# Fitting a minibinder to inorganic diphosphatase

A leucine in a surface loop of bacterial inorganic diphosphatase, our target, is touched by both helices of the starting minibinder. The structures and binding changes described here all come from computation, and none is measured.

Target: MKKNKKDSVDVVIETPKDCRNKYAWDEKEKVFRLKKILPLGSVFPFDFGFVPGTKGGDGDPLDVLVIMDEPAFPGCVLECRIVGVLKARQTERDKKTETNDRLIGVSVLSELYSDIEDINALSENILRQIEQFFVSYNQLAGKKFEPQGWAGAEEARKLIATART

Starting binder: RDEEIREVVATYQRQKRLQERIFIRAYARIDRMDRLLDRLARSSRDRAASEAAIRQRREFAANEEEDLQARLERKFRRRLREVLAR

Co-folded model of the target and the binder:
């Protein structure tokens, strides 16, 4: 059973926790590029990156928020246990609506968090605040992000398996 | 036995110190953002939005700290009970 033999994946971090600068991987030029600067006071709530070797519904690799003791840096690869997923749909400026789920992971090396195996170990307040971040973040870009609920680690790992390229 | 108890206590103490250091730094970053806002001359609308964002960031940090502290304490109590029951 795949889930019983390996339950961690590599995540390439793009934007660190508490950072106003949104960095993203530029596949064409093979560099991290500053894409935008959030309004003063707005920051990413956790390290944000992607699972290499995956392709989601929008054609990009699957996005992951990673819980960790200290912020990473752009390009840092973290070995993570995927503990859940925020199911969501996003309507772009051109009015197309697509699935835009957000995985939640924890670093397997974390002193404080590595024992978390499923998002049910996180408080409702934290989960709600993650939702609110993405709604507000996308709204500032003229996009509508619509949370559809949370699913646990097993469903999240299935999403990764189906998205492998 | 007594060594197991010491290890459980030491682990908890180490995790608490790490938590404290992490959040002291997080609050310092939030305070720096707050001071930066005071120095920037901006429209009252932009300022109000930034003040709200800073307040939300502070609330998130406080909730994150409280959640982690509760989880560490529950884990500590559970592990200590297991060792003492042997």
């Amino acid at each position: 059973m795949k889930k019983n033999k390996k339950d961690s994946v590599d995540v390439v971090i793009e934007t660190p926790k508490d950072c106003r600068n949104k960095y993203a991987w530029d596949e064409k030029e093979k560099v991290f590029r500053l894409k935008k600067i959030l309004p003063l006071g707005s920051v990413f709530p956790f390290d944000f990156g992607f699972v290499p070797g995956t392709k989601g519904g929008d054609g990009d690799p699957l996005d992951v928020l990673v819980i960790m003791d200290e912020p990473a840096f752009p390009g840092c690869v973290l070995e993570c246990r995927i503990v859940g997923v925020l199911k969501a749909r996003q309507t772009e400026r051109d009015k197309k609506t697509e699935t835009n789920d957000r995985l939640i992971g924890v670093s397997v090396l974390s002193e404080l968090y590595s024992d978390i195996e499923d998002i049910n170990a996180l408080s409702e307040n934290i989960l709600r605040q993650i939702e609110q971040f993405f709604v507000s973040y996308n709204q500032l870009a003229g996009k509508k992000f619509e949370p559809q609920g949370w699913a646990g680690a097993e469903e999240a790992r299935k999403l990764i398996a189906t998205a492998r390229t | 036995r007594d060594e197991e108890i010491r290890e459980v206590v030491a682990t908890y103490q180490r995790q608490k110190r790490l938590q404290e250091r992490i959040f002291i730094r997080a609050y310092a970053r939030i305070d720096r953002m707050d001071r930066l806002l005071d120095r920037l001359a901006r429209s009252s609308r932009d300022r109000a939005a930034s003040e709200a964002a800073i307040r939300q960031r502070r609330e998130f940090a406080a909730n994150e700290e409280e959640d982690l502290q509760a989880r560490l304490e529950r884990k500590f109590r559970r592990r200590l009970r297991e060792v003492l029951a042997r």

That leucine is the target's Leu112. Each mutant is made from the running best and compared with it. Swaps and the residues they replace belong to the binder, and the residues they touch belong to the target.

## Along the two helices

Q: Arg57 pairs with the target's Asp18, Asn63 hydrogen-bonds to Gln129, Leu68 rests on Leu112 and Tyr113, and Arg71 pairs with Asp115. Would you expect R57I/N63D/L68V/R71F to help this binder engage the target?

A: No, it should hinder engagement severely. No reliable pose emerges, perhaps because so many polar contacts are disturbed at once.

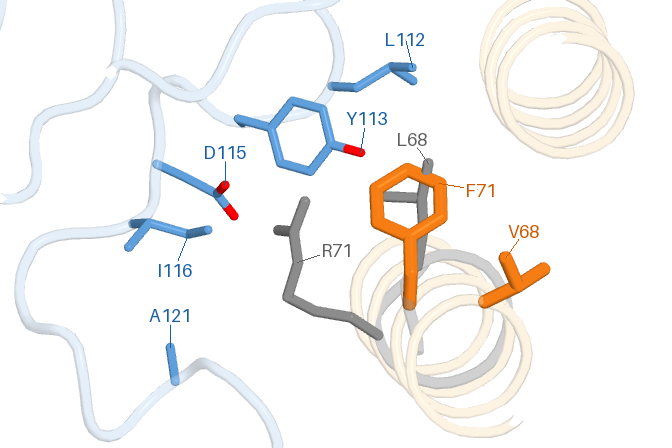
R71F and L68V laid onto the earlier pose near target Leu112, Tyr113 and Asp115, with old side chains gray, new ones orange and target residues blue. Dashes in these pictures mark polar contacts in a single prediction; some don't hold up in repeat predictions, and the text doesn't count them.

Q: Leu36 lies against the target's Leu40. Does L36E compromise recognition of the target?

A: No, predicted recognition improves, and the swap is kept. Glu36 still lies against Leu40, and binder Asn63 adds packing on Gln129, but these contacts do not clearly explain the gain.

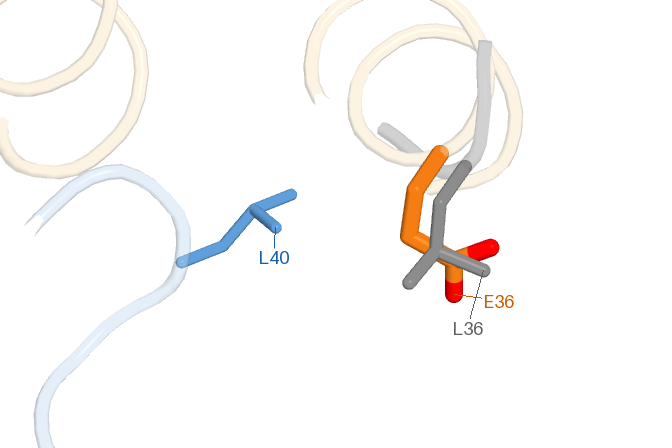
L36E beside target Leu40.

Q: Leu18 touches the target's Glu111 and Leu112, while Arg57 pairs with Asp18 and covers Val43. True or false: L18K/R57Y makes the binder a weaker binder of the target.

A: False, it is predicted to become stronger, and both swaps carry forward. Lys18 retains Leu112 and forms salt bridges with Asp69 and Glu111, while Tyr57 hydrogen-bonds to Asp18 and still covers Val43. Lysine plausibly suits its acidic neighbours, though either swap could be responsible.

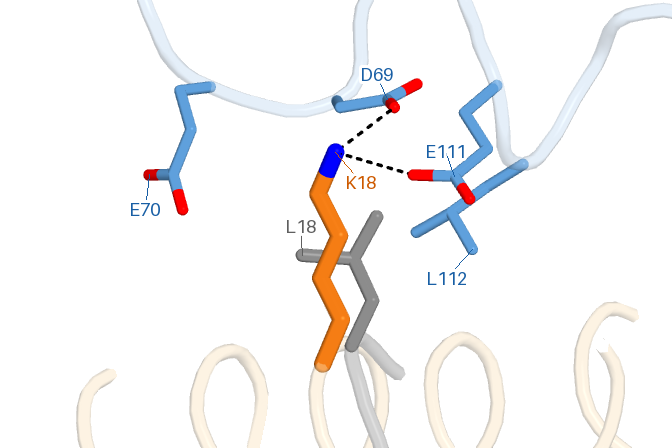
L18K among target Asp69, Glu70, Glu111 and Leu112.

Q: Ile54 meets the target's Leu40, and Arg71 now engages Asp115, Ile116 and the Ala121 backbone. Would you kindly let me know whether I54F/R71A is predicted to improve on the running best?

A: No, it is a step backward. Phe54 only grazes Gly41, and Ala71 has no lasting contact. Losing arginine's reach and charge is a likely contributor.

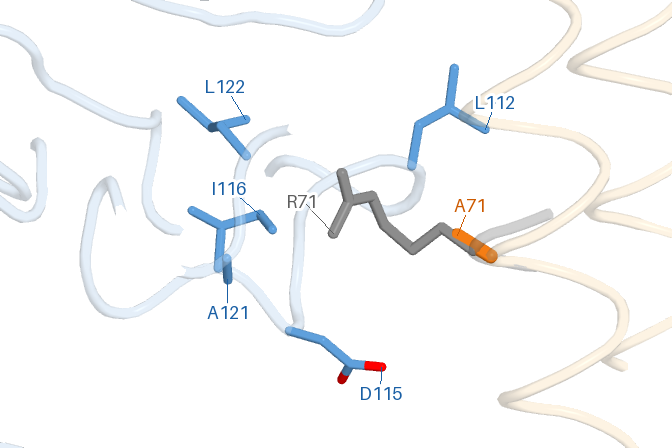
R71A near target Asp115, Ile116 and Ala121.

Q: Ala26 has no stable contact with the target. Quick question: does A26S improve predicted binding?

A: No, it stays about the same. Ser26 makes no stable contact either, so the position seems to lie outside the interface.

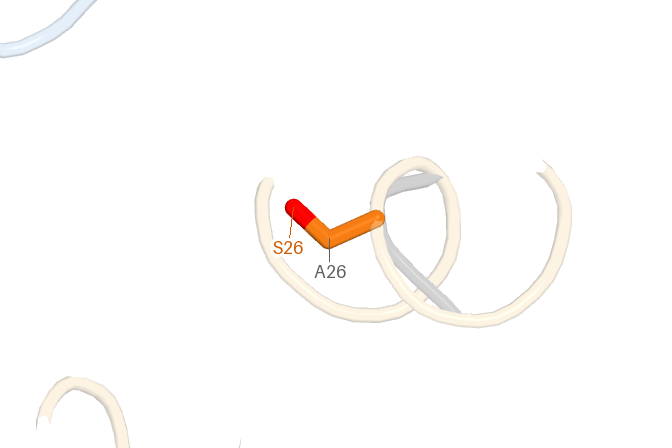
A26S, with no target residue close enough to draw.

Q: Ile22 brushes the target's Asp69, Glu70 and Leu112, while Glu64 pairs with Lys17 and hydrogen-bonds to Tyr113. Would you expect I22P/E64P to help engagement?

A: No, it should hinder it greatly, and no dependable pose is found. Proline lacks the backbone NH that helical hydrogen bonding needs, so both helices may be distorted.

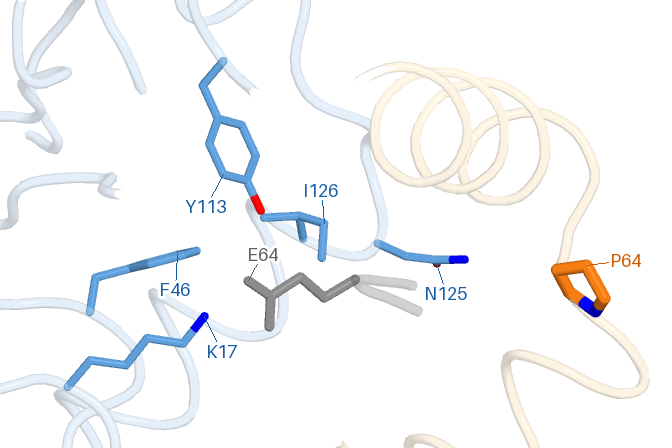
E64P laid onto the earlier pose near target Lys17, Phe46 and Tyr113.

## The second helix and the target's Leu40, Phe46 and Gln129

Q: Ser50 sits against the target's Leu40 and hydrogen-bonds to its backbone. Does S50N compromise recognition?

A: No, predicted recognition is essentially unaffected, and Ser50 stays. Asn50 keeps the packing without the hydrogen bond, suggesting that the bond is dispensable.

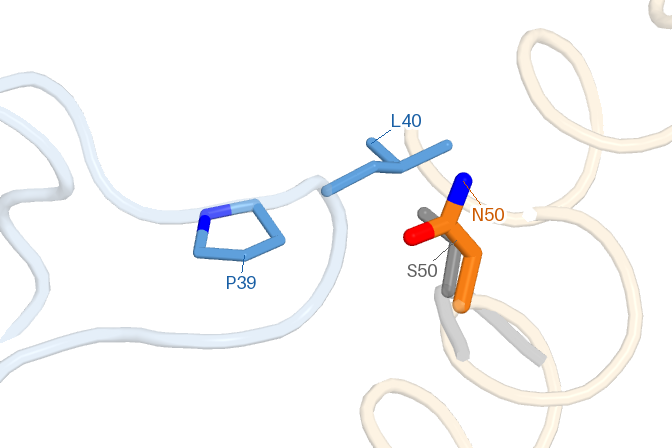
S50N beside target Pro39 and Leu40.

Q: Glu59 just reaches the target's Gln129. True or false: E59I weakens binding.

A: False; predicted binding barely shifts, and the swap is dropped. Ile59 is equally peripheral, which probably leaves its chemistry little influence.

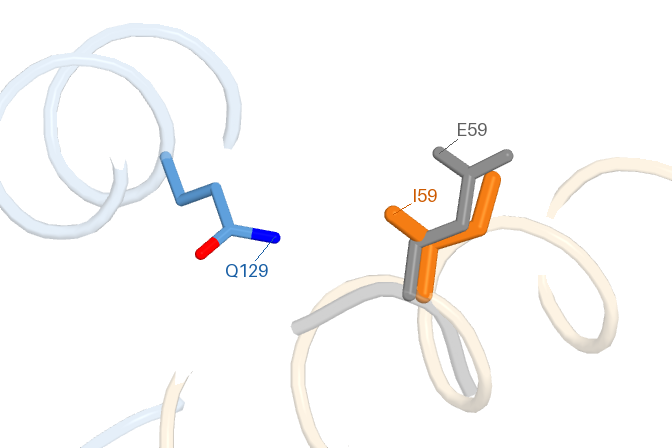
E59I near target Gln129.

Q: Ser50 holds the target's Leu40, and Phe60 nestles against Pro45, Phe46, Ile126 and Gln129. Could you tell me whether S50A/F60L is predicted to be an improvement?

A: No, it is a long step backward. Ala50 loses the hydrogen bond, and Leu60 loses Phe46 and Ile126. Since S50N sheds that bond harmlessly, the missing ring is the likelier cause, though alanine's small size could matter too.

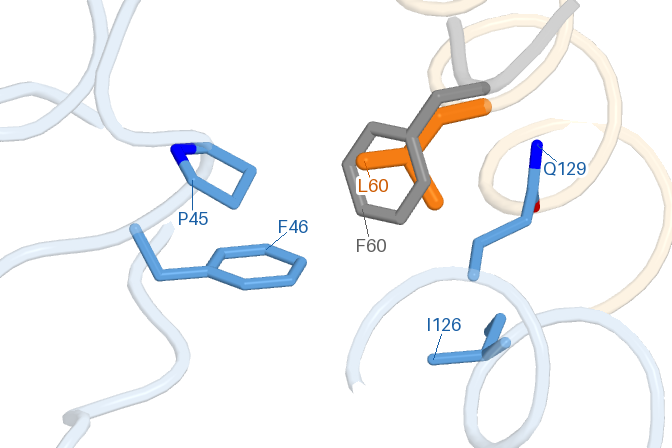
F60L against target Pro45, Phe46, Ile126 and Gln129.

Q: Glu59 skims the target's Gln129, next to Phe60 on its largely hydrophobic patch. Quick question: does E59N/F60I make the binder bind better?

A: No, it is predicted to bind worse. Asn59 loses touch, and Ile60 retains only Gln129. Position 59 tolerates isoleucine, so poorer filling of the patch at 60 is the main suspect.

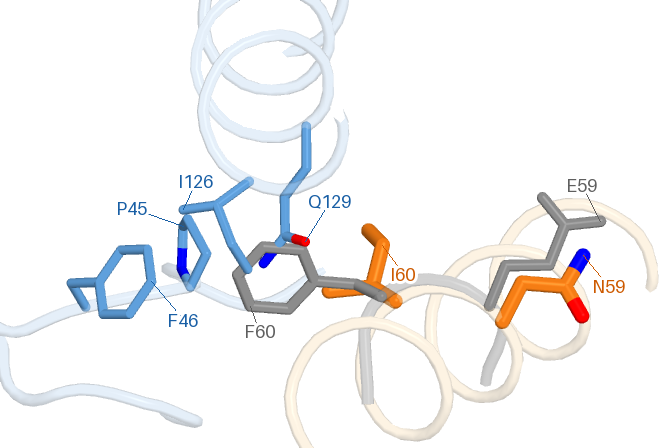
F60I and E59N near target Pro45, Phe46, Ile126 and Gln129.

Q: Glu64 forms a salt bridge with the target's Lys17, as Arg71 does with Asp115. Would you expect E64R/R71Q to help engagement?

A: No, it should hinder it badly. Arg64 reaches Phe46 and Ile126 but brings positive charge close to Lys17, while Gln71 keeps only Ile116. Repulsion and the lost salt bridges probably combine.

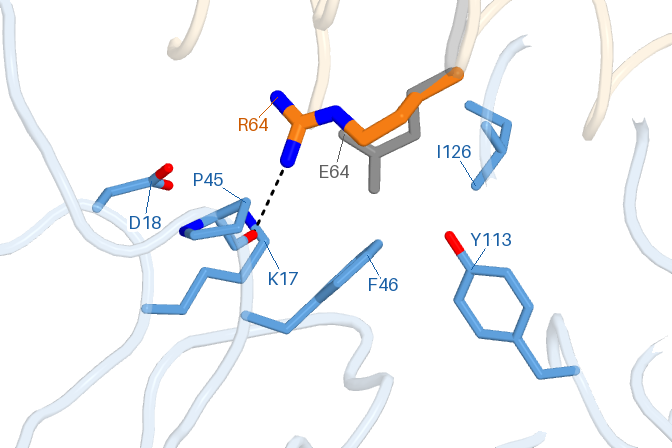
E64R near target Lys17, Phe46, Tyr113 and Ile126.

Q: Ile22 brushes the target's Asp69, Leu37 meets Leu40, Tyr57 spans Asp18 and Val43, and Phe60 covers the Phe46 patch. Does I22V/L37V/Y57S/F60L compromise recognition?

A: Yes, predicted recognition is compromised. Both valines make contact, but Ser57 gives up Asp18 and Leu60 misses Ile126. Shrinking the two aromatic residues plausibly loosens the fit.

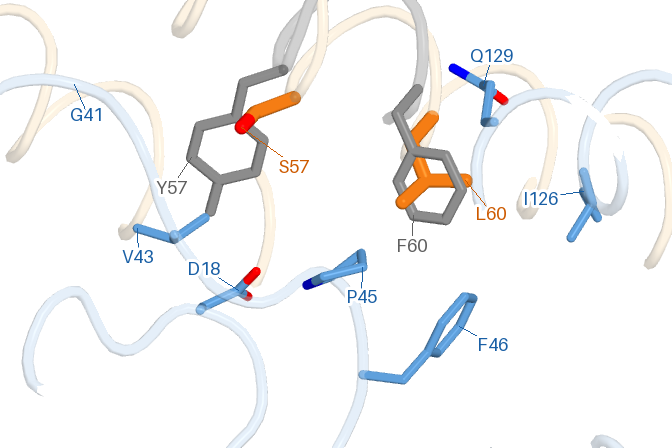
F60L and Y57S facing target Asp18, Val43, Phe46 and Ile126.

Q: Arg25 pairs with the target's Glu70, Leu37 meets Leu40, and Tyr57 and Phe60 cover Val43 and Phe46. True or false: R25A/L37W/Y57N/F60I weakens binding.

A: True, it is predicted to become much weaker. Trp37 stays on Leu40, but Ala25 loses the salt bridge, Asn57 shifts to the Gly41 backbone, and Ile60 touches only Gln129. These losses probably add up.

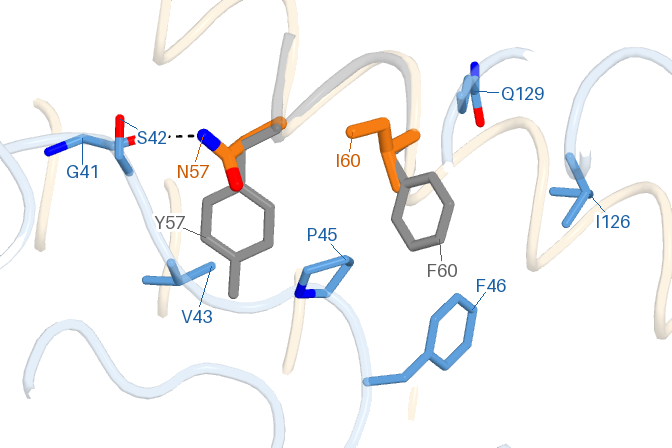
F60I and Y57N near target Gly41, Val43, Phe46 and Gln129.

## Across the loops and along the rim

Q: Gln15 touches the target's Glu111 and Leu112, Met33 touches Leu40, Glu64 bonds with Lys17 and Tyr113, and Lys75 rests on Asp115. Would you kindly say whether Q15L/M33F/E64L/K75M is predicted to improve on the running best?

A: Yes, it is an improvement, and all four swaps are kept. Leu15 and Met75 preserve their contacts, Phe33 spreads across Arg20, Leu40, Gly41 and Val43, and Leu64 trades its polar partners for Phe46 and Ile126. Added hydrophobic burial may outweigh the lost salt bridge, though no swap is tested alone.

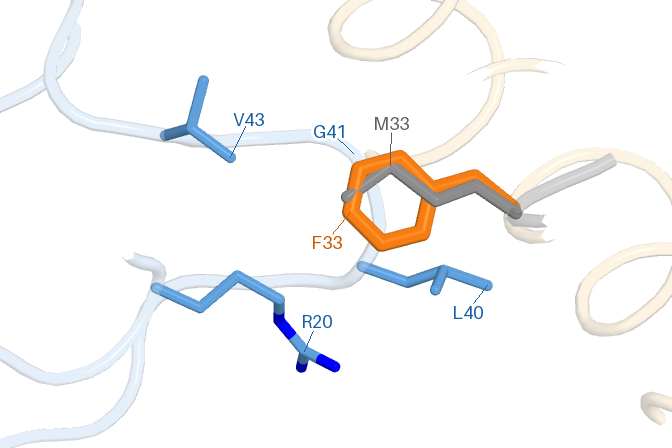
M33F against target Arg20, Leu40, Gly41 and Val43.

Q: Lys18 bridges the target's Asp69 and Glu111, Ala53 sits on Gly41 and Ser42, and Gln56 and Glu59 skim Ser136 and Gln129, respectively. Quick question: does K18Y/A53L/Q56Y/E59Y improve binding?

A: No, predicted binding is far worse. Tyr56 gains Gln129 and Gln132, and Tyr59 remains marginal, but Tyr18 forfeits the salt bridges and Leu53 loses Gly41. Lost charge pairing and crowding at 53 are plausible causes.

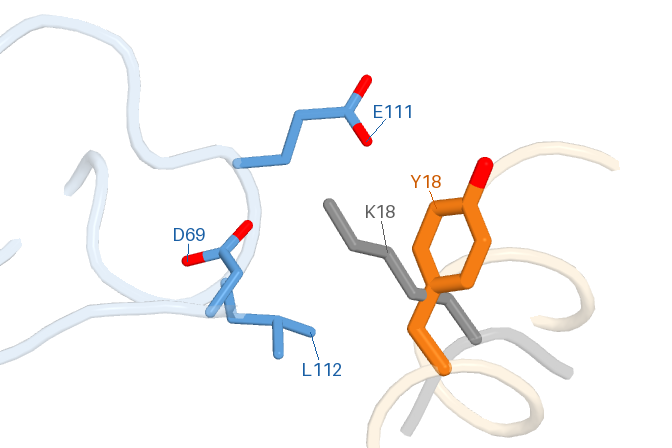
K18Y near target Asp69, Glu111 and Leu112.

Q: Leu15 rests on the target's Glu111 and Leu112, Arg29 and Tyr57 both bond to Asp18, and Glu59 grazes Gln129. Would you expect L15A/R29K/Y57F/E59Q to help engagement?

A: No, it should hinder it sharply. With no trustworthy pose the cause is uncertain, but both partners of Asp18 change, and phenylalanine lacks tyrosine's hydrogen-bonding hydroxyl.

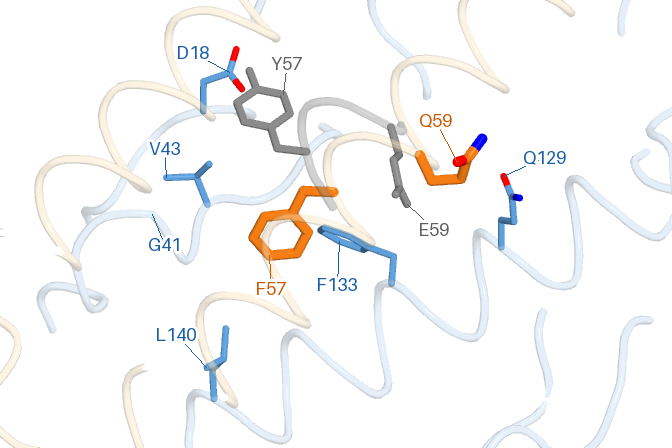
Y57F and E59Q near target Asp18, Val43 and Gln129.

Q: The binder's Leu40 grazes the target's Leu40, Ala53 sits on Gly41 and Ser42, Leu64 meets Phe46 and Ile126, and Arg71 pairs with Asp115. Does L40Q/A53P/L64F/R71Q compromise recognition?

A: Yes, predicted recognition suffers. Gln40 and Pro53 keep similar contacts and Phe64 adds Tyr113, but Gln71 loses Asp115 and Ala121. Although binder Arg78 picks up Asp115, that may not offset this loss or the strain of proline in a helix.

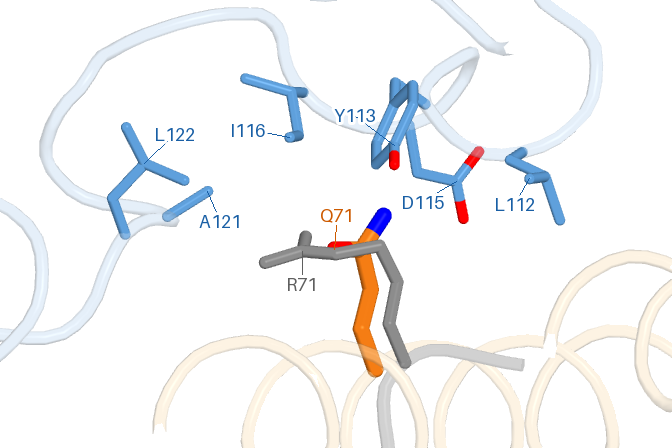
R71Q near target Asp115, Ile116 and Ala121.

Q: Ala49 makes no lasting contact with the target. True or false: A49Q weakens binding.

A: False; predicted binding hardly moves, and Ala49 stays. Gln49 reaches Pro39, but this edge contact apparently adds little.

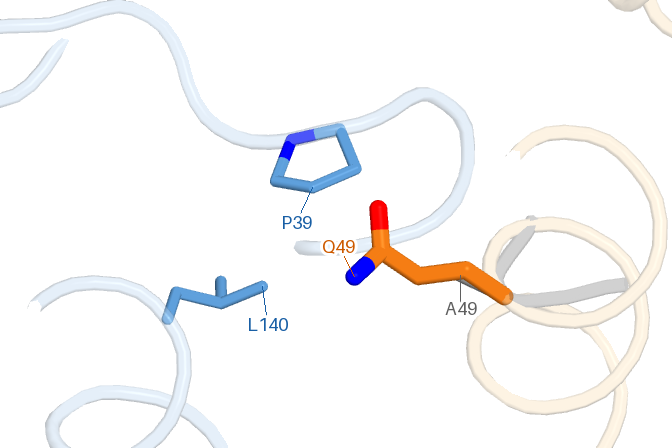
A49Q near target Pro39 and Leu140.

## The whole interface

The best design carries Q15L/L18K/M33F/L36E/R57Y/E64L/K75M. It has a confidently modelled interface and is predicted to bind far better than the start.

Final binder: RDEEIREVVATYQRLKRKQERIFIRAYARIDRFDRELDRLARSSRDRAASEAAIRQYREFAANLEEDLQARLERMFRRRLREVLAR

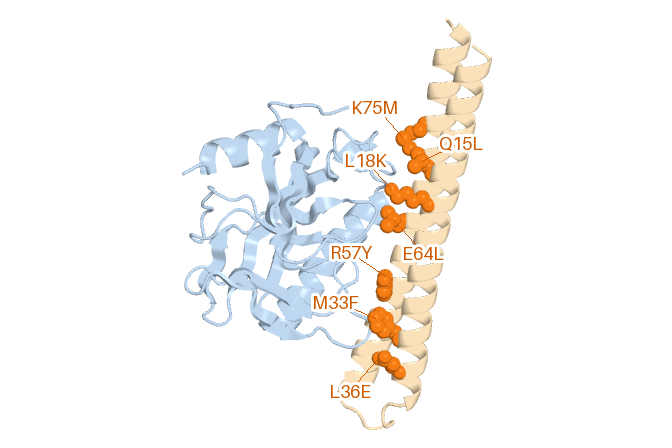
The final complex, with the target pale blue, the binder pale orange and side chains that differ from the start as orange spheres.

The predictions favor a hydrophobic centre flanked by matched charges, though much of the evidence comes from grouped swaps. The centre has binder Phe60 and Leu64 on the target's Phe46 and Ile126, Phe33 across the loop from Leu40 to Val43, and Leu15, Leu68 and Leu72 around Leu112.

The target's acidic residues appear to want long positive side chains: binder Lys18 for Asp69 and Glu111, Arg25 for Glu70, Arg29 for Asp18, and Arg71 for Asp115. Binder Tyr57 combines a hydrogen bond to Asp18 with packing on Val43, and Glu36 is favored over leucine. Positions 26, 49, 50 and 59 tolerate the single swaps tried.

The predictions argue against shrinking Phe60 or Tyr57, removing the charge of Arg71, putting positive charge beside the target's Lys17, and placing proline within either helix.